The binder covered a surface made mostly of loops on an LD-carboxypeptidase C-terminal domain-containing protein from Bacteroidota. A stretch near the target's N-terminus offered backbone groups and proline rings, and beside it lay a threonine-bearing turn flanked by lysines.

Target sequence: MSCQAVPHSFNKPGTAEGRLVGGNLSLVVHLIGTRSSYKTTEKILFLEDVGEQLYSIDRMFHQLKRAGMLDGLAALVLGGFTDNKDTERPFGQTVEELIRDLLKDVSYPVCYGFPVSHEKENFALKVGAKYRLKVGTTKVILEETG

Starting antibody Fv: VH: QVQLQESGPGLVKPSETLSLTCTVSGFSISDFFLHWVRQAPGKGLEWLGVINVSGWKYYNTPFTSRLTISVDTSKNQFSLKLSSVTAADTAVYYCARTNPGLGVHWGQGTLVTVSS VL: EIVLTQSPDFQSVTPKEKVTITCRASQSVDDDLHWYQQKPDQSPKLLIKHATTLQSGIPSRFSGSGSGTDFTLTINSLEAEDAATYYCQQEDPLIYTFGQGTKLEIK

This is the structural model for those sequences.
């Protein structure tokens, strides 16, 4: 599977390879500390959450950071974090600005606003499969390699 | 109206540090990738490096030990420092921005001469 | 490191002629190859992005083709104002590299 995106200005460009883990942000966070907790070291972590409020997204990212799950990634891919209403921005910041501030010191590639592929032709992301991510300043490509 | 303007000393002595600032108007540096490019007299364009407000930066290989690019979001500016300069660093220096998905705006350029 | 080699380095041309400039990359850059025009004492101006896409406001006499390692900029009917130096530039995905330039002069 190969997916392309227009780069976000907050991206941290680079190239990475690794197995894809993650999915819904709330679920990944819910599993922290359990036997089903995601192992994120040297993985490409994909996170998305549609319909969550900004304060909840902020809290969950801080939980990931405290759990060490953002420390040794091969890369981080952020999908749709849809703010359903303008009145749901109590911090005066976008979700991307909150995450950017949290990730200011990480060295691995980070991609914001990656279009989640939910297309019916099995181009959806395969958790556990190996991917190559290219985050450029003009193009982003995520493709399955094996 | 989008505008980028390079500023700094036009003359720098050998072995010293070349320092330039790009001052912008009509846009926020937070929305773009920010570049420095130079052109020695009579020569082609040479890309130096790129930065964004997330703290990501990348320098062209010959410059990795001498180049520092930084952003100052509070002043809506970004800057260049090139240490240990020689006559080979004499050039017109350009700042530039690229939009996500590619759109390019360049500054006017400023000549920096490295001479005793 | 990717090296971009342009050809020719210089060409003296007559108005209305078709002009072709080539750019060869030392390894594949897919379609991440862009073309710039630089007139004397001016900053560069983007003409073509991603090998073939004409930038808004650029005359239709300019076109780009190619992918991988071999790319071409074509000016279909040269006008006097097209006297300039032309650069190819690549991004993959971290490093920007420029070709050495092709100077066009009007005869």

Every effect on binding described here, like every structure, was computed by a predictive model rather than measured. Binder residues are labelled heavy or light, and numbering runs sequentially along each chain, without an antibody scheme. Each step mutated the best design so far, called the template, and was compared with it.

## Step 1: heavy N52D, light E91D and P93L

Heavy Asn52 had hydrogen-bonded to the backbone of target Ser9 and Asn11. Light Glu91 had bonded to target Thr137 and Thr138, and light Pro93 had rested against target Lys134. The variant was a far poorer predicted binder and could not be placed reliably. Disrupted hydrogen bonding was a plausible cause, though no mutation could be singled out.

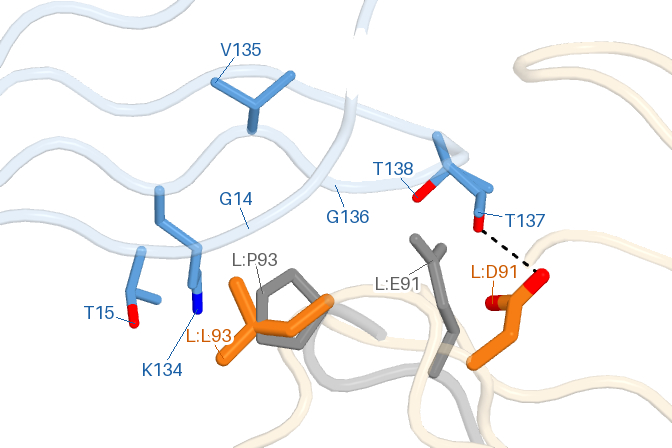
Light P93L and E91D are shown near target Lys134, Thr137 and Thr138, with old side chains gray, new ones orange and target residues blue. In every panel, a dashed line is a polar contact in that particular model; the description keeps to bonds found in a majority of the models.

## Step 2: light P93D

Aspartate replaced light Pro93, the CDR-L3 residue lying against target Lys134. Predicted binding stayed about the same. The new carboxylate formed a salt bridge with that lysine, perhaps gaining no more than it cost to draw the charges out of water.

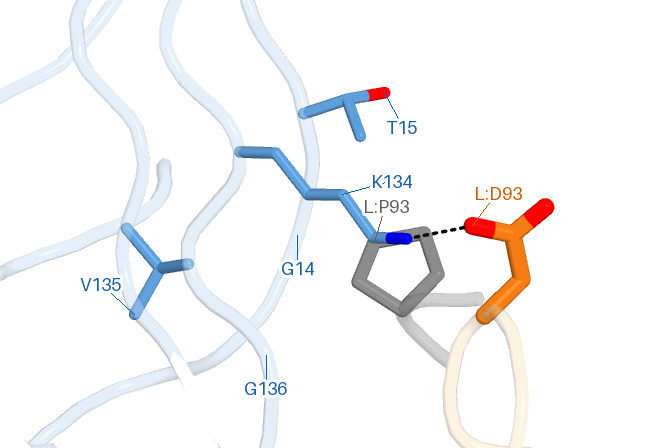
Light P93D is shown with target Gly14, Thr15 and Lys134.

## Step 3: heavy N99V and L102I, light Y96R

Heavy Asn99 and Leu102 had made no persistent target contact, whereas light Tyr96 had hydrogen-bonded to target Thr137. A poorer predicted binder resulted. The arginine kept that bond and the new heavy residues stayed unengaged, so the contacts did not explain the decline.

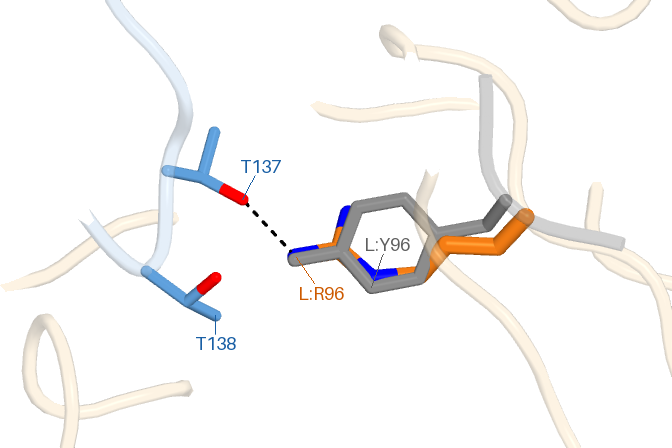
Light Y96R appears beside target Thr137 and Thr138.

## Step 4: heavy P100G

This mutation removed the ring of heavy Pro100, which had leaned on target Pro7. The design was neither a better nor a poorer predicted binder. Glycine only grazed target Val6, Pro7, Thr137 and Thr138, suggesting that the ring's packing had contributed little.

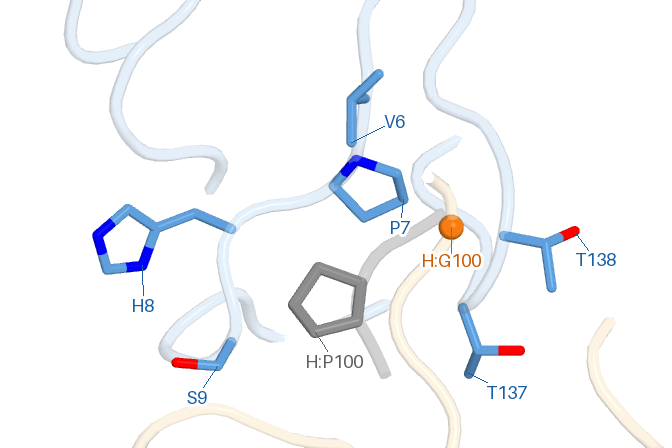
Heavy P100G is shown among target Val6, Pro7, Thr137 and Thr138.

## Step 5: heavy F32Y and N52D, light E91R

Heavy Phe32 had brushed target Ser9, heavy Asn52 had bonded to the target's N-terminal backbone, and light Glu91 had engaged its threonine turn. Together the mutations gave a far poorer predicted binder, with no dependable placement. Arginine cannot accept hydrogen bonds as glutamate does, and aspartate lacks asparagine's donor group; either loss may have mattered.

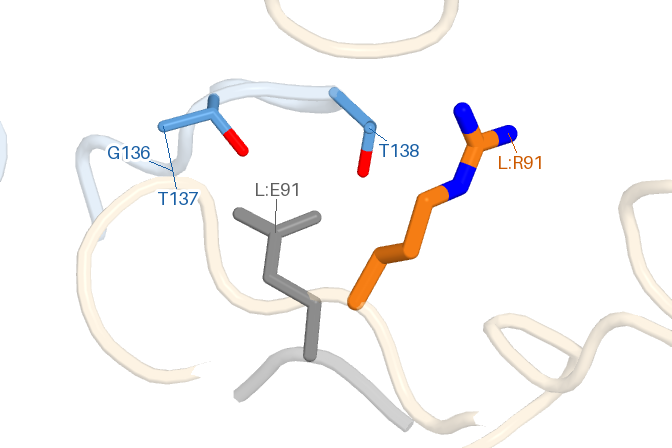
Light E91R is shown near target Gly136, Thr137 and Thr138, with the variant laid onto the template's pose.

## Step 6: heavy N52L

Heavy Asn52, the CDR-H2 partner of the backbone at target Ser9 and Asn11, was changed alone to leucine. This made a far poorer predicted binder, whose position on the target was uncertain. Leucine is similar in size but nonpolar, so it probably left those backbone groups without a partner. A need for the amide would also fit both aspartate variants.

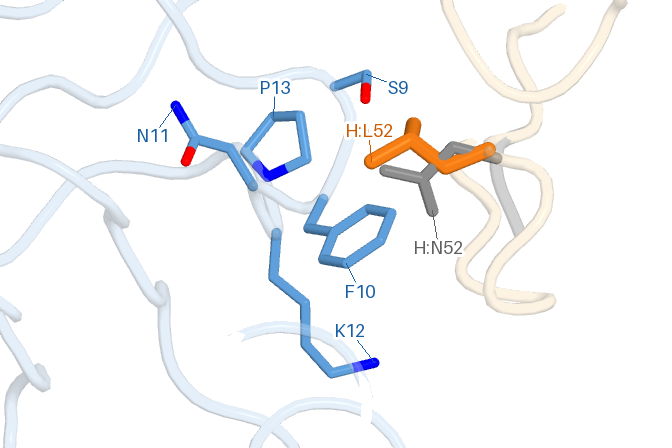
Heavy N52L is shown against target Ser9 through Pro13.

## Step 7: heavy S54W

Tryptophan replaced heavy Ser54, which had bonded to the backbone of target Phe10 while nestling among target Phe10, Lys12 and Arg100. Predicted binding was far poorer, and no trustworthy complex emerged. The indole was probably too large for this niche, and the serine hydroxyl was lost as well.

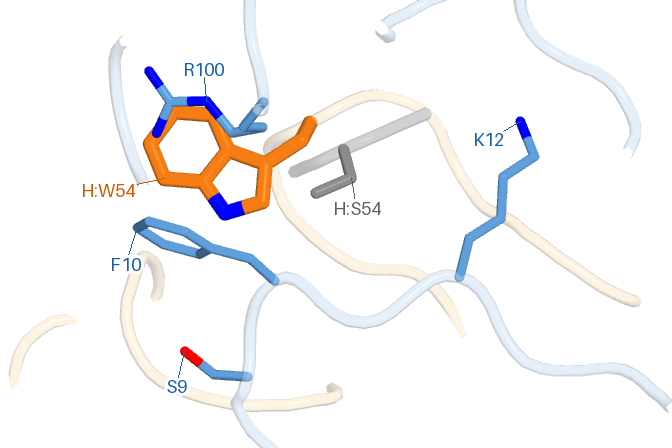
Heavy S54W appears with target Phe10, Lys12 and Arg100.

## Step 8: heavy N52F and S54A, light L94D

Heavy Asn52 and Ser54 had bonded to the target's N-terminal backbone, and light Leu94 had covered target Pro13 and Gly14. The combination was a far poorer predicted binder and lacked a well-defined pose. Losing the asparagine might have sufficed, as in step 6, so the effects of the other mutations remained unknown.

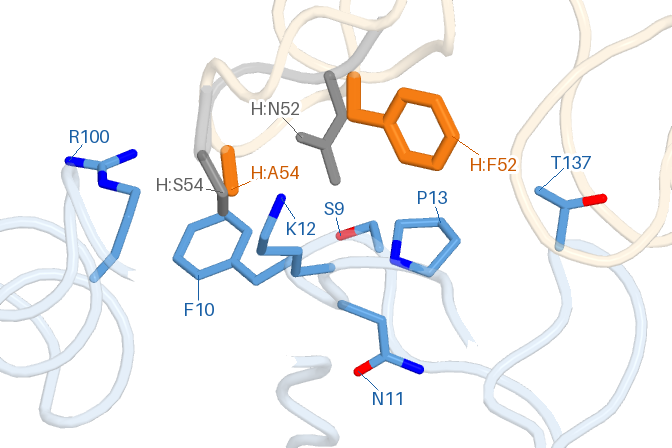
Heavy S54A and N52F are shown with target Ser9 through Pro13 and Arg100.

## Step 9: light L94G

Light Leu94, lying over target Pro13 and Gly14, was reduced to glycine. The variant was a better predicted binder and became the template.

Glycine only skimmed target Pro13 and Thr137. Elsewhere, heavy Val53 gained packing against target Arg100 and light Asp30 formed a salt bridge with target Lys134, while light Glu91 lost its packing on target Thr138. Less bulk or more backbone freedom in CDR-L3 may have let the Fv settle more favorably.

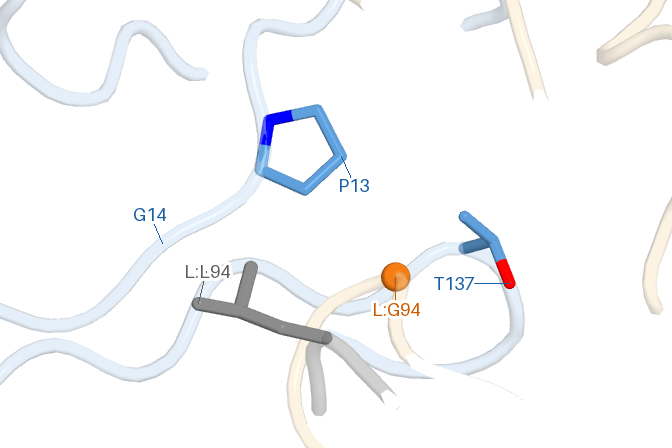
Light L94G is shown beside target Pro13, Gly14 and Thr137.

## Step 10: heavy P100G and G101E, light P93D

In the new template, heavy Pro100 had touched target Pro7 and Thr138, heavy Gly101 had no lasting partner, and light Pro93 had met target Gly14 and Lys134. The result was a comparable predicted binder, and it was not retained.

Light Asp93 hydrogen-bonded to target Thr15 and, with light Asp92, took over the salt bridges to target Lys134 from light Asp30 and Asp32. Heavy Gly100 made faint contact, heavy Glu101 stayed unengaged, and heavy Val53 left target Arg100. Gains and losses apparently cancelled.

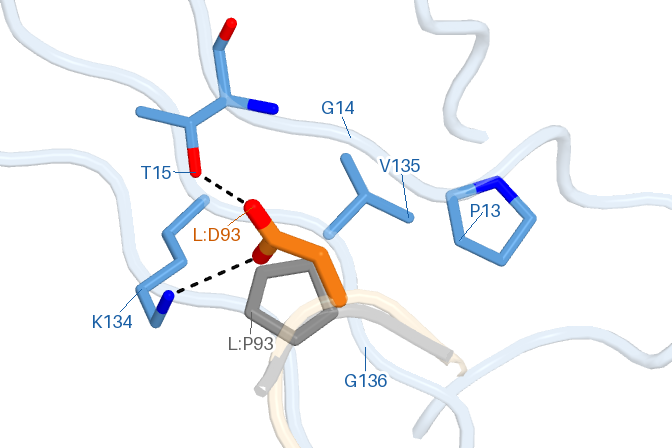
Light P93D appears near target Gly14, Thr15 and Lys134.

## Step 11: heavy P100S, light D31E and H50E

Heavy Pro100 had rested on target Pro7 and Thr138, light Asp31 had paired with target Lys139, and light His50 had hydrogen-bonded to target Thr138. Predicted binding was essentially unchanged. Serine preserved the packing, but both glutamates made only glancing contact, and heavy Val53 lost touch with target Arg100. The lost interactions may have been dispensable, or offset by added negative charge near the target's lysines.

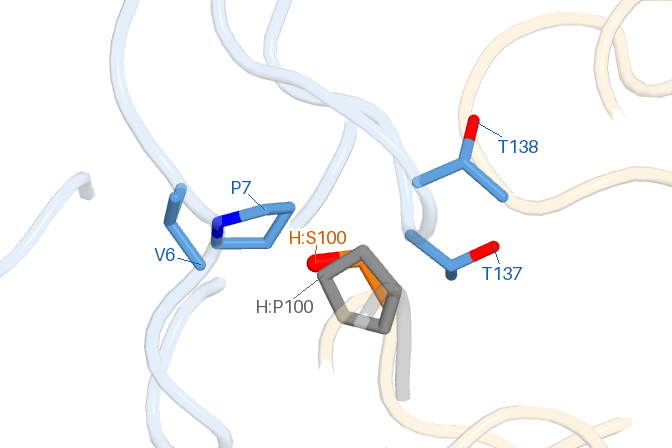
Heavy P100S is shown with target Pro7 and Thr138.

## Step 12: light P93D

Light Pro93, in contact with target Gly14 and Lys134, was mutated alone, now next to light Gly94. This gave an equivalent predicted binder, leaving the template as it was. Aspartate bonded to the backbone and side chain of target Thr15. Light Asp93 and Asp92 again replaced light Asp30 and Asp32 at target Lys134, suggesting that the lysine merely exchanged partners.

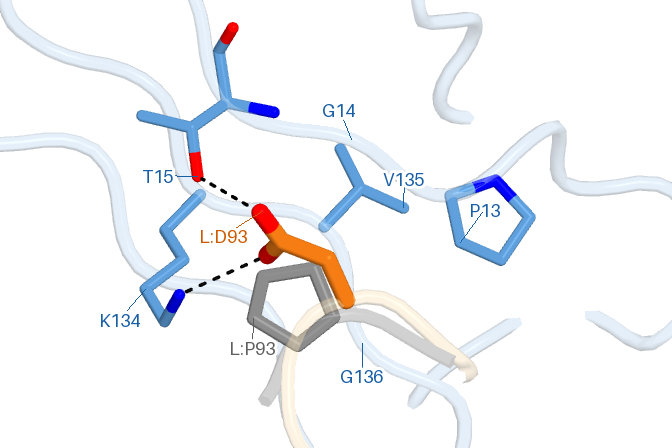
Light P93D is shown with target Pro13 through Thr15 and Lys134 through Gly136.

## Step 13: heavy S30N, D31S and F33N

In CDR-H1, the backbone of heavy Ser30 had bonded to target Ser9, which heavy Asp31 had grazed. Heavy Phe33 had spanned target Ser9, Asn11, Pro13 and Thr137. The mutations produced a far poorer predicted binder.

All the new residues made only marginal contact. Heavy Asn52 lost its bond to target Asn11 and heavy Val53 lost its packing, although heavy Trp56 and Tyr58 gained hydrogen bonds. Removal of the aromatic ring was the likeliest cause, but it was not tested alone.

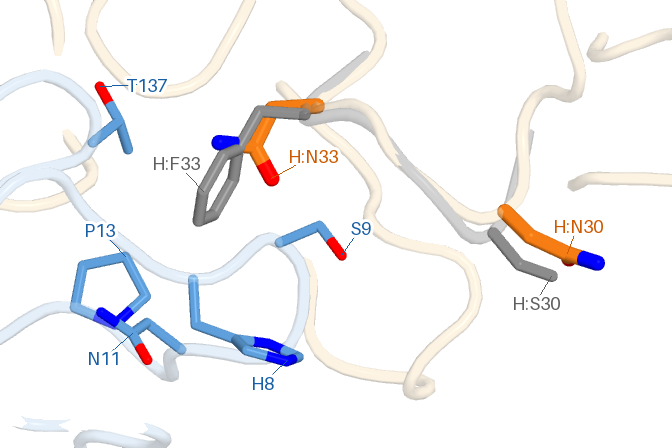
Heavy F33N and S30N appear with target Ser9, Asn11, Pro13 and Thr137.

## Step 14: heavy F32W

Heavy Phe32, which had scarcely reached target Ser9, was enlarged to tryptophan. The design was a poorer predicted binder. Tryptophan engaged the target no further, and heavy Val53 lost contact with target Arg100. The larger ring may have shifted neighboring loops, since that lost contact had been tolerated in other variants.

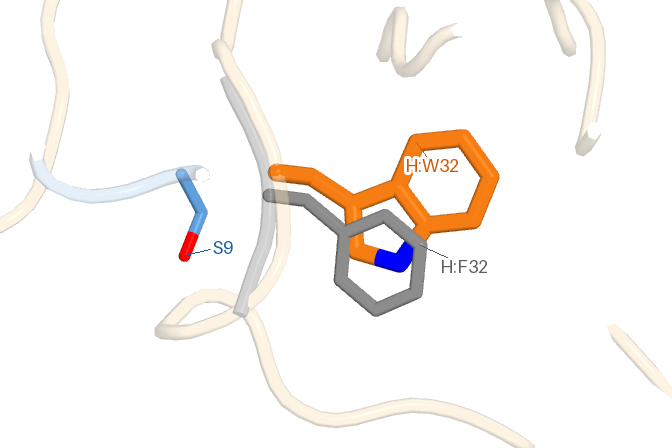
Heavy F32W is shown near target Ser9.

## Step 15: heavy P100G, light D32N and P93D

Heavy Pro100 had lain against target Pro7 and Thr138, light Asp32 had formed salt bridges with target Lys134 and Lys139, and light Pro93 had touched target Gly14 and Lys134. A better predicted binder emerged and became the template.

Light Asn32 hydrogen-bonded to target Thr138, which gained packing from heavy Leu102 and lost its bond to light His50. Light Asp93 bonded to target Thr15 and joined light Asp92 at target Lys134 as light Asp30 withdrew. Heavy Gly100 made slight contact, and the backbone bond to target Ser9 passed from heavy Ser30 to heavy Asp31. Because heavy P100G and light P93D had been neutral before, light D32N may have tipped the balance by thinning a crowded acidic cluster, but the gain could be assigned only to the combination.

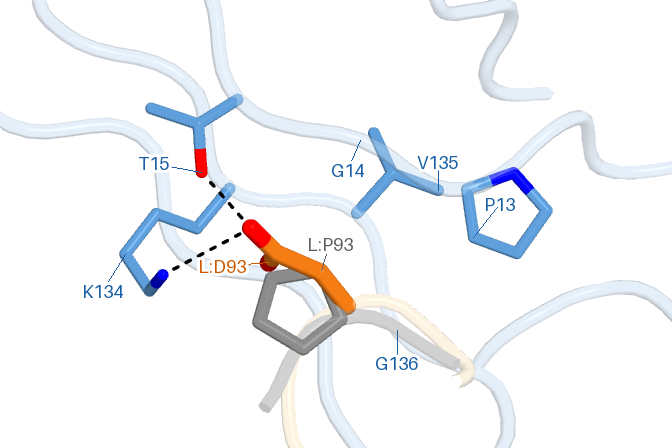
Light P93D is shown beside target Gly14, Thr15 and Lys134.

## The resulting design and the target's preferences

The step 15 design was the best overall and a far better predicted binder than the start. It carried heavy P100G and light D32N, P93D and L94G, and its interface was modelled with confidence.

Final sequence: VH: QVQLQESGPGLVKPSETLSLTCTVSGFSISDFFLHWVRQAPGKGLEWLGVINVSGWKYYNTPFTSRLTISVDTSKNQFSLKLSSVTAADTAVYYCARTNGGLGVHWGQGTLVTVSS VL: EIVLTQSPDFQSVTPKEKVTITCRASQSVDDNLHWYQQKPDQSPKLLIKHATTLQSGIPSRFSGSGSGTDFTLTINSLEAEDAATYYCQQEDDGIYTFGQGTKLEIK

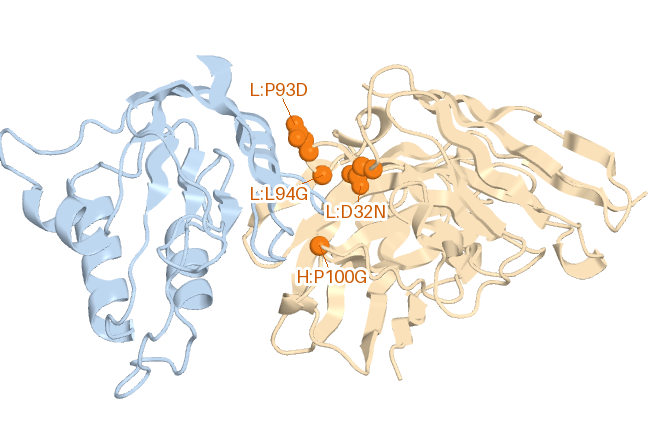
The whole final complex is shown with the target pale blue, the binder pale orange and side chains that differ from the start as orange spheres.

Along the target's N-terminal stretch, the predictions favored an amide at heavy 52 and a small hydroxyl side chain at heavy 54 to bond with the backbone, with aromatic packing from heavy Phe33 and Trp56. At the threonine turn, they favored designs that kept light Glu91 and Tyr96, although neither was changed alone. Glycine was preferred to leucine at light 94, and a neutral amide at light 32 did well together with aspartate at light 93 and glycine at heavy 100.

Acidic light-chain residues met target Lys134 and Lys139, but simply adding another brought no predicted gain. The predictions argued against replacing heavy Asn52, placing tryptophan at heavy 32 or 54 and, less certainly, removing the ring at heavy 33 or bringing arginine to the threonine turn.